Side-chain substitutions in a nanobody directed against an SMI1 / KNR4 family protein

The target is an SMI1 / KNR4 family protein with the sequence: MEKSTIEKINDFFANNMIAKGTPSNLDEIAHAEKELGIKFDKDYVYFLLNFGGSLIKNKEIYGLHNSELMGEDSIISLTKRFREEGNEHLDWLIIGTDYAGNPIGISKEGKVLLQDYDNGELNVLAESFEDYILK

The starting nanobody, numbered sequentially rather than by an antibody scheme, is: QGQLVESGGGLVQPGGSLRLSCADAGSTFSENIMGWYRQAPGKERELVARIGRGGGAAYADFVKGRFTISRDNAKSTLYLQMNSLKPEDTAMYYCAKRVGLGIGYWRDYWGQGTRVTVSA

Backbone model:
Amino acid sequence: MEKSTIEKINDFFANNMIAKGTPSNLDEIAHAEKELGIKFDKDYVYFLLNFGGSLIKNKEIYGLHNSELMGEDSIISLTKRFREEGNEHLDWLIIGTDYAGNPIGISKEGKVLLQDYDNGELNVLAESFEDYILK
Amino acid sequence: QGQLVESGGGLVQPGGSLRLSCADAGSTFSENIMGWYRQAPGKERELVARIGRGGGAAYADFVKGRFTISRDNAKSTLYLQMNSLKPEDTAMYYCAKRVGLGIGYWRDYWGQGTRVTVSA
């Protein structure tokens, strides 16, 4: 993750400390990867290690330990929930939802995707997790 | 749980003020994380402010210093005090609440919005 992106995140939290989550450790992340059968994106791992599940501007980015301004669900329970809702083969990590409850996740290729259940379309929200944060 | 009703929008001059209200007819208001969002024509919905159960609040960068989110649990009402309004603040403003549905489950509920127009 680029230094300038990290500085923007820190600037937001400096004025909105309650929106910052609790950092995870490498053991917790490894357990989550094993539980889900997914290798997590490198920039997302950096985000978990330094910020945890956080509200950044207009985005809820779920982690293992979320800000009190967010729901208590972990990325484990979110990903499993959407697998149970009809995509047992889902191989991307669910990191949040849009305003209508549609899943937003990181693909194996590192893209951030939205599955819109209202129209059935799969949308690419960003080409990387870092770009997603900046949008 | 579709029982959020926003009010207080209207037409104002630049530099003016408005106070938005969001009445929650549901019975769990004090247990919910609440927020204000806005959507201008042709743009995506964006967070304006969010407030936790204990009253701690976060604001979008564009808001800092001009808007204040607050809640009155006795009246089951969420507020957004908007000062120093700019034409860029013109949008439909939505109230949202997060409702827990059991262990590991939650859902956001939205009002229908109230319109704010800032023009000379």

All structures and effects of substitutions described here come from computational prediction, not from measurement.

The first variant combines A58R and Y105K. In the starting binder, Ala58 in CDR2 rests against target Asn16, and Tyr105 in CDR3 lies against target Arg81. Predicted affinity falls sharply, and the starting design remains the current lead. The variant cannot be placed reliably on the target, so no contacts show which substitution is responsible.

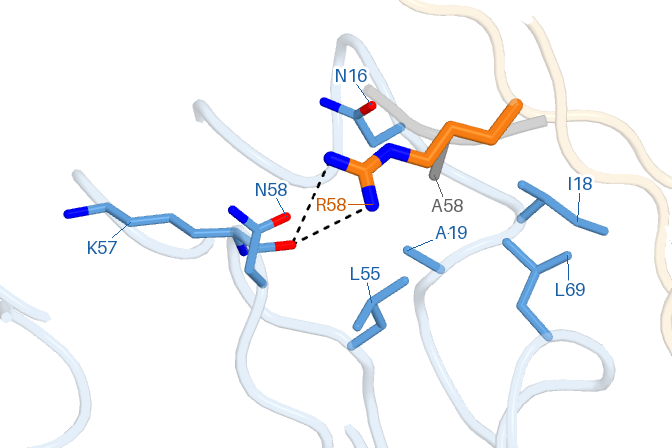
A58R near target Asn16, Leu55, Lys57 and Leu69, with the old side chain in gray, the new one in orange and target residues in blue. Only one of the repeated predictions is pictured each time, with dashes for its possible hydrogen bonds; a bond that most other predictions lack is treated as absent in the text.

Y59D and D108H are made together. Binder Tyr59 in CDR2 hydrogen-bonds to target Asn16 through its backbone, while Asp108 in CDR3 has no stable partner. Predicted affinity is essentially unchanged, and neither substitution is kept. Asp59 retains the backbone bond, and His108 lies against target Tyr99 and bonds to it backbone to backbone. Other contacts form and break, so gains and losses may cancel.

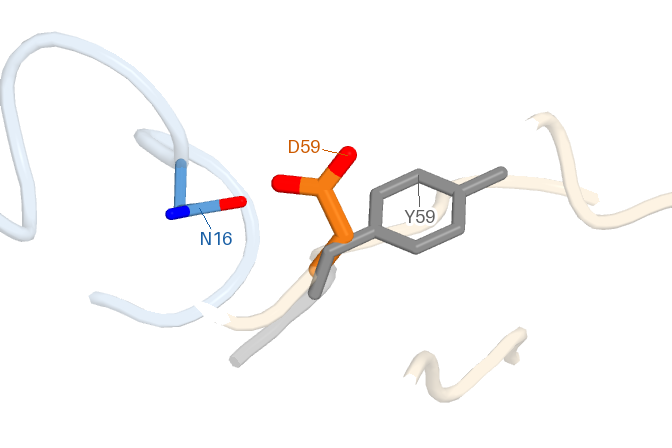
Y59D beside target Asn16.

R50M replaces a CDR2 arginine that forms a salt bridge with target Glu60, hydrogen-bonds to the backbone of target Leu69 and touches both residues and Leu55. The variant is predicted to bind far more weakly and is discarded. No reliable binding arrangement emerges, plausibly because methionine supplies neither the charge nor the hydrogen-bond donors of arginine.

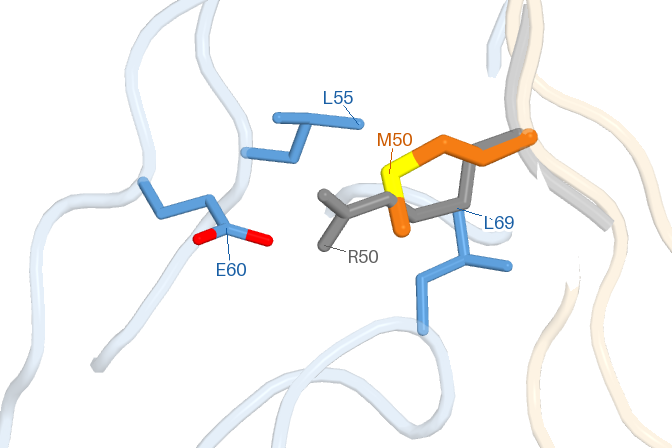
R50M with target Leu55, Glu60 and Leu69.

A58Y enlarges the binder alanine whose only partner is target Asn16. Predicted affinity increases, and this variant becomes the current lead. Tyr58 reaches target Phe12, Asn16, Leu55, Lys57 and Leu69, and binder Lys64 takes over from Tyr59 in hydrogen-bonding to Asn16. The aromatic ring probably fills a largely hydrophobic patch that alanine leaves uncovered.

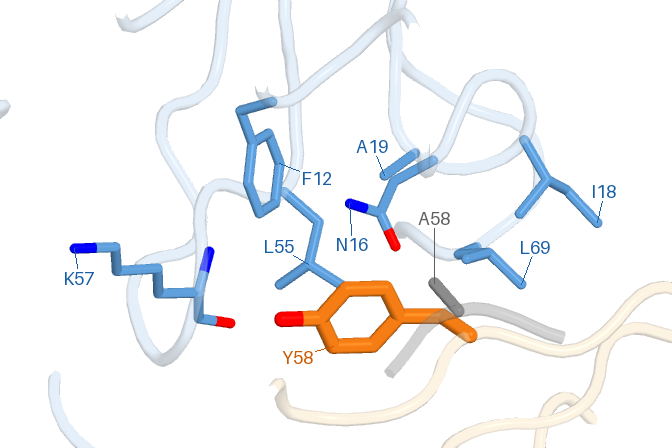
A58Y among target Phe12, Asn16, Leu55, Lys57 and Leu69.

Y59S shortens the neighboring CDR2 tyrosine, which now only grazes target Asn16. The substitution is computed to be favorable and joins Tyr58 in the current lead. Ser59 is equally marginal at the interface, so the contacts do not explain the gain.

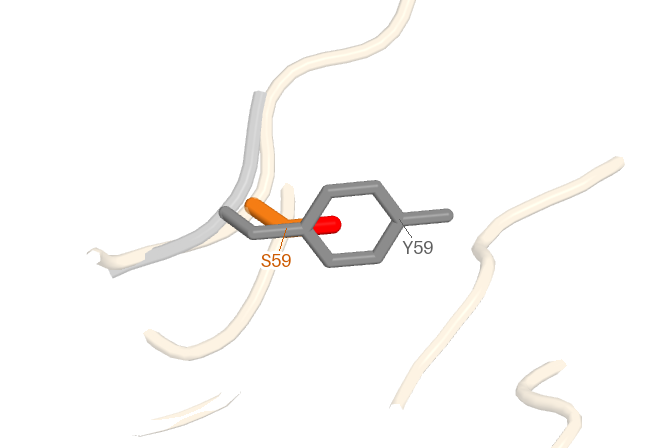
Y59S, with no target residue close enough to be drawn.

Y105R alters the CDR3 tyrosine, which in the current lead lies against target Arg81 and Glu85. Predicted affinity decreases, and the tyrosine stays. Arg105 forms a salt bridge with Glu85 but also presses against the positively charged Arg81. Repulsion, or the loss of the ring, may outweigh the new ion pair.

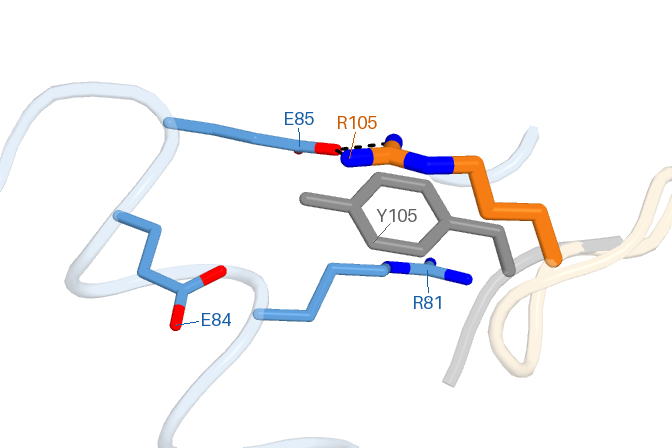
Y105R with target Arg81, Glu84 and Glu85.

Y105K puts lysine in place of the same tyrosine beside target Arg81 and Glu85. It is predicted to weaken binding and is not retained. Lys105 touches Arg81 but loses Glu85, consistent with a neutral ring suiting this site better than a flexible cation does.

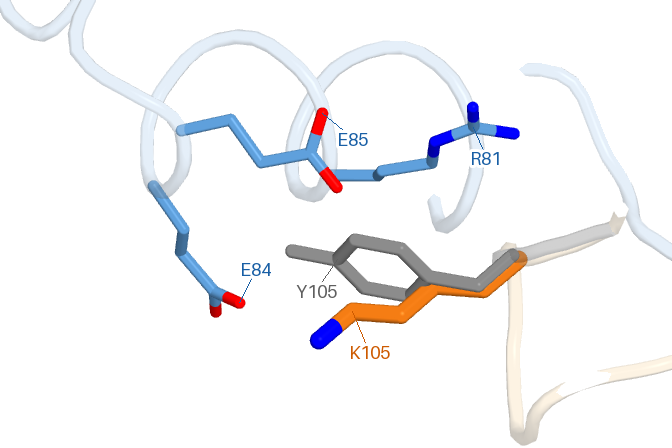
Y105K with target Arg81, Glu84 and Glu85.

G54S is next paired with Y105R. Binder Gly54 in CDR2 only brushes target Glu68, while Tyr105 contacts target Arg81 and Glu85. The pair is computed to be unfavorable, leaving the current lead as it is. Ser54 hydrogen-bonds to Glu68, and Arg105 again meets both Glu85 and the like-charged Arg81. The added bond apparently does not offset the cost at position 105.

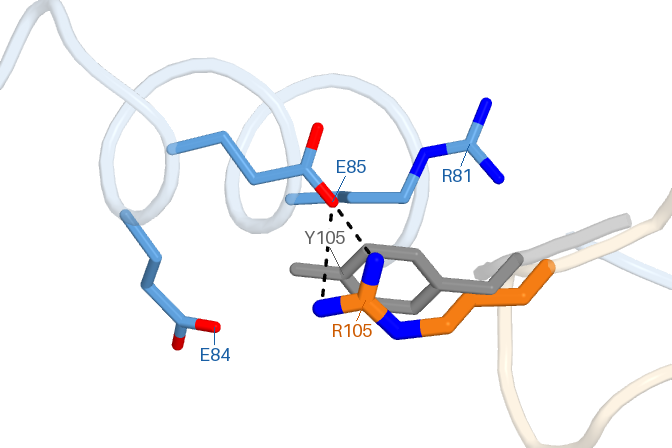
Y105R in the G54S/Y105R variant, near target Arg81, Glu84 and Glu85.

Y58A removes the binder ring that covers target Phe12, Asn16, Leu55 and Leu69, along with its hydrogen bond to the backbone of target Lys57. Predicted affinity falls steeply, so Tyr58 is kept. Ala58 reaches only Asn16, and although some earlier contacts return, they do not appear to compensate for the uncovered patch.

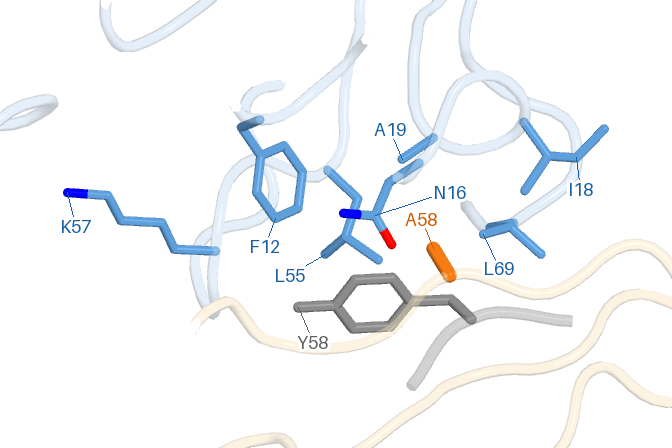
Y58A among target Phe12, Asn16, Leu55, Lys57 and Leu69.

Y58H offers a different ring to that patch and to the backbone of target Lys57. This variant is predicted to bind much more weakly and is set aside. His58 touches target Phe12, Asn16 and Leu55 and hydrogen-bonds to Asn16, but loses Leu69 and the Lys57 bond. Histidine is probably too short and too polar to stand in for tyrosine.

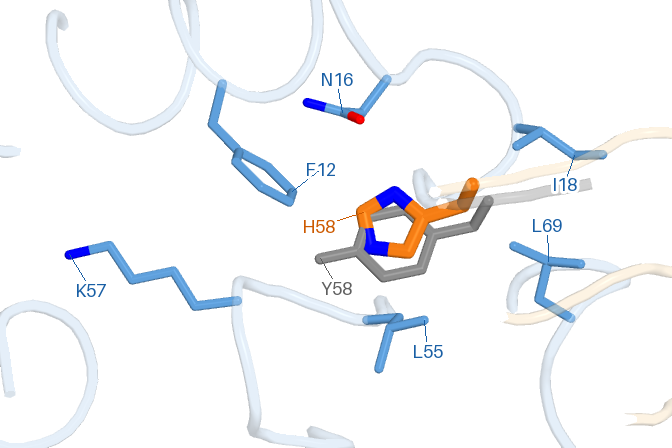
Y58H among target Phe12, Asn16, Leu55, Lys57 and Leu69.

R50L and G56V both alter CDR2, where Arg50 engages target Glu60 and Leu69, and the Gly56 backbone hydrogen-bonds to target Glu68. The combination is computed to be strongly unfavorable and is dropped. Leu50 keeps only nonpolar contact with Leu69, Val56 trades the Glu68 bond for contact with target Ile18, and binder Arg53 loses its salt bridge to target Glu72. Given R50M, removing Arg50 is a likely cause, although valine may contribute.

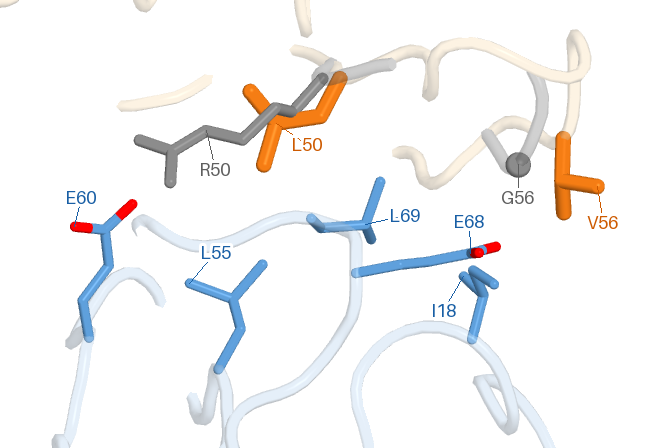
R50L and G56V with target Ile18, Glu60, Glu68 and Leu69.

G56A adds just a methyl group to the binder glycine whose backbone bonds to target Glu68. Predicted affinity stays about level, and the current lead keeps glycine. Like valine, Ala56 exchanges that bond for contact with target Ile18, which here seems an even trade.

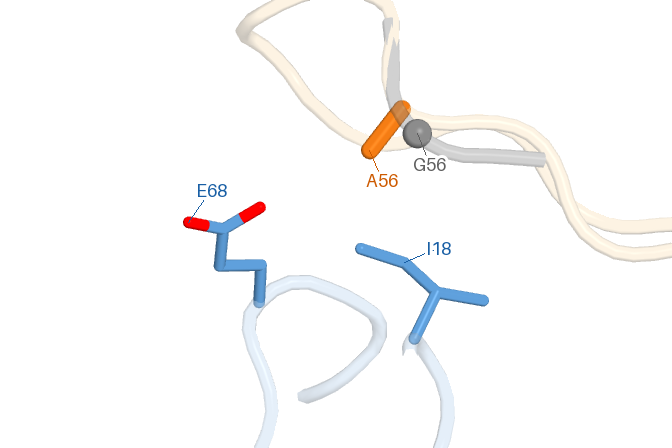
G56A with target Ile18 and Glu68.

G100R and Y105R are combined in CDR3, where Gly100 has no persistent target contact and Tyr105 lies against target Arg81 and Glu85. Predicted affinity rises, and both substitutions enter the current lead. Arg100 forms salt bridges with target Glu72 and Asp73, binder Arg53 gains a backbone bond with target Glu68, and Arg105 makes the same contacts as before. Because Y105R alone is computed to be unfavorable on the same background, the gain most likely comes from Arg100 complementing the acidic loop.

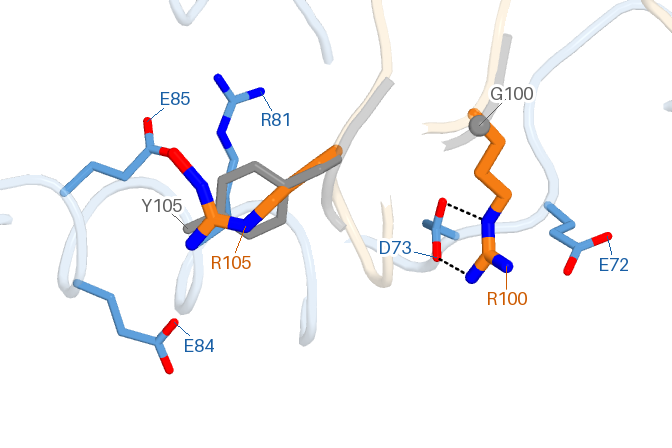
G100R and Y105R with target Glu72, Asp73, Arg81 and Glu85.

G55K changes a CDR2 glycine whose backbone hydrogen-bonds to target Glu68. The substitution is predicted to weaken binding and is not adopted. Lys55 finds no stable partner, and binder Arg53 loses contacts with target Glu68, Met70 and Glu72. Glycine may permit a loop conformation that these interactions need.

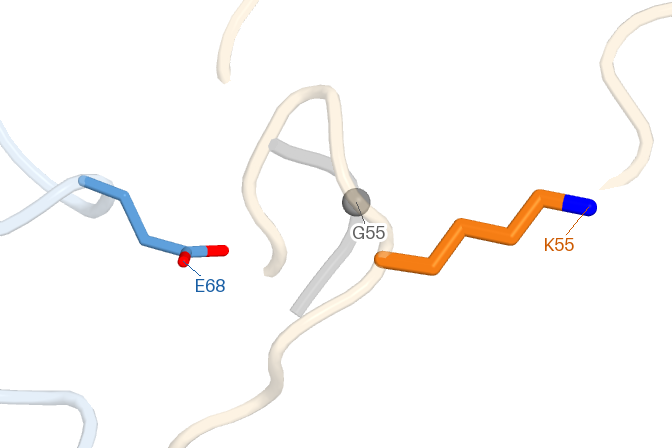
G55K beside target Glu68.

G54K places lysine at the adjacent binder glycine, whose backbone by now also bonds to target Glu68. There is little change in predicted affinity, and the current lead stands. Lys54 preserves the bond and lies along Glu68, suggesting that this position has room for a side chain but gains little from it.

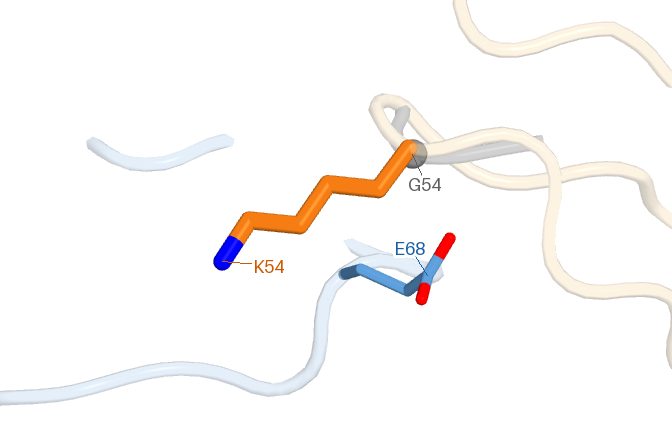
G54K beside target Glu68.

E31K accompanies Y58L. Binder Glu31 in CDR1 makes no consistent contact, whereas Tyr58 now touches target Asn16, Ile18, Leu55 and Leu69. Predicted affinity decreases greatly, and neither substitution is carried forward. Lys31 remains unengaged, Leu58 reaches only Asn16 and Leu69, and binder Arg53 and Asp61 lose contacts. The other replacements of Tyr58 point to reduced coverage of the patch as the cause, although E31K is not tested alone.

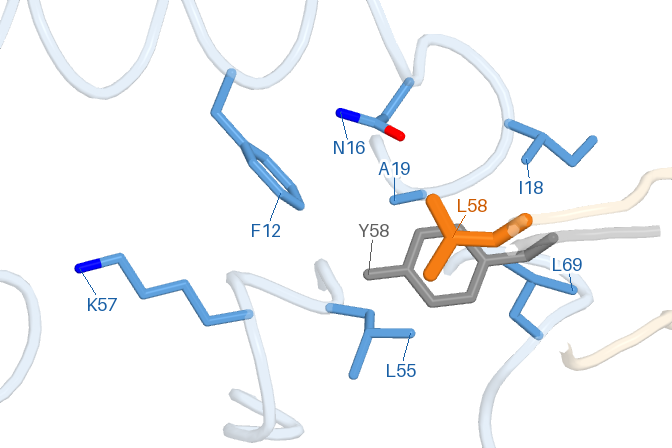
Y58L among target Asn16, Ile18, Leu55 and Leu69.

I33F enlarges a CDR1 isoleucine that rests on target Met70. The variant is predicted to bind more weakly, so isoleucine remains. Phe33 touches target Leu69 as well as Met70, but binder Arg53 no longer lies against target Glu72. The bulkier ring may disturb the fit nearby.

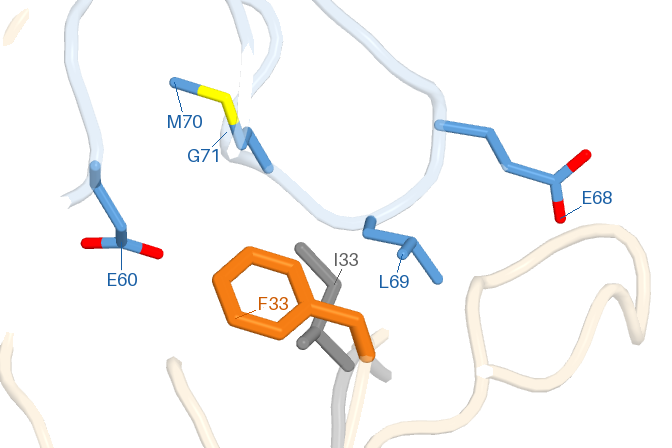
I33F with target Glu60, Leu69 and Met70.

The best design overall carries A58Y, Y59S, G100R and Y105R and is predicted to bind far more tightly than the starting nanobody. Its sequence is: QGQLVESGGGLVQPGGSLRLSCADAGSTFSENIMGWYRQAPGKERELVARIGRGGGAYSADFVKGRFTISRDNAKSTLYLQMNSLKPEDTAMYYCAKRVRLGIGRWRDYWGQGTRVTVSA

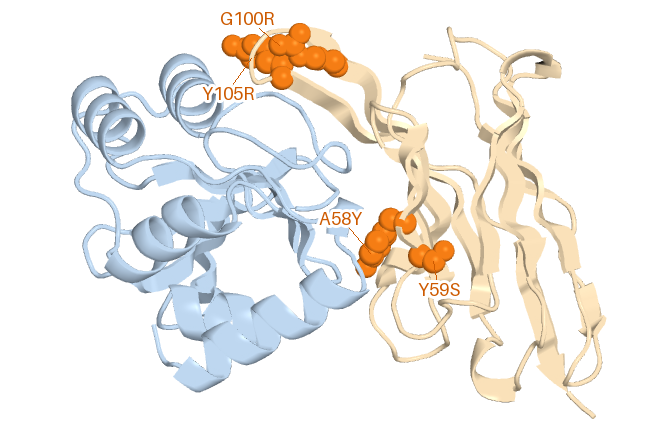
The final complex, with the target in pale blue, the binder in pale orange and the side chains that differ from the start as orange spheres.

The predictions favor a binder that covers the target's hydrophobic patch and meets its acidic residues with well-placed arginines. At binder position 58, tyrosine is preferred over alanine and histidine, and probably leucine, for spanning target Asn16, Ile18, Leu55 and Leu69. Arginine is favored at position 50, facing target Glu60, and at position 100, facing target Glu72 and Asp73. Binder Arg53 and Arg98 add salt bridges, and Leu47, Trp106 and Trp110 add nonpolar contact, although none of these is varied. Serine is preferred to tyrosine at position 59, for reasons that remain unclear.

Positive charge is not favored everywhere. Lysine at binder position 55 is computed to be worse than glycine, whereas Lys54 and Ala56 are tolerated without benefit. Beside target Arg81, either cation introduced alone at position 105 lowers predicted affinity, so tyrosine might serve better even alongside Arg100, a pairing that remains untested. The predictions also argue against phenylalanine at position 33 and, most strongly, against shrinking Tyr58 or replacing Arg50 with a nonpolar side chain.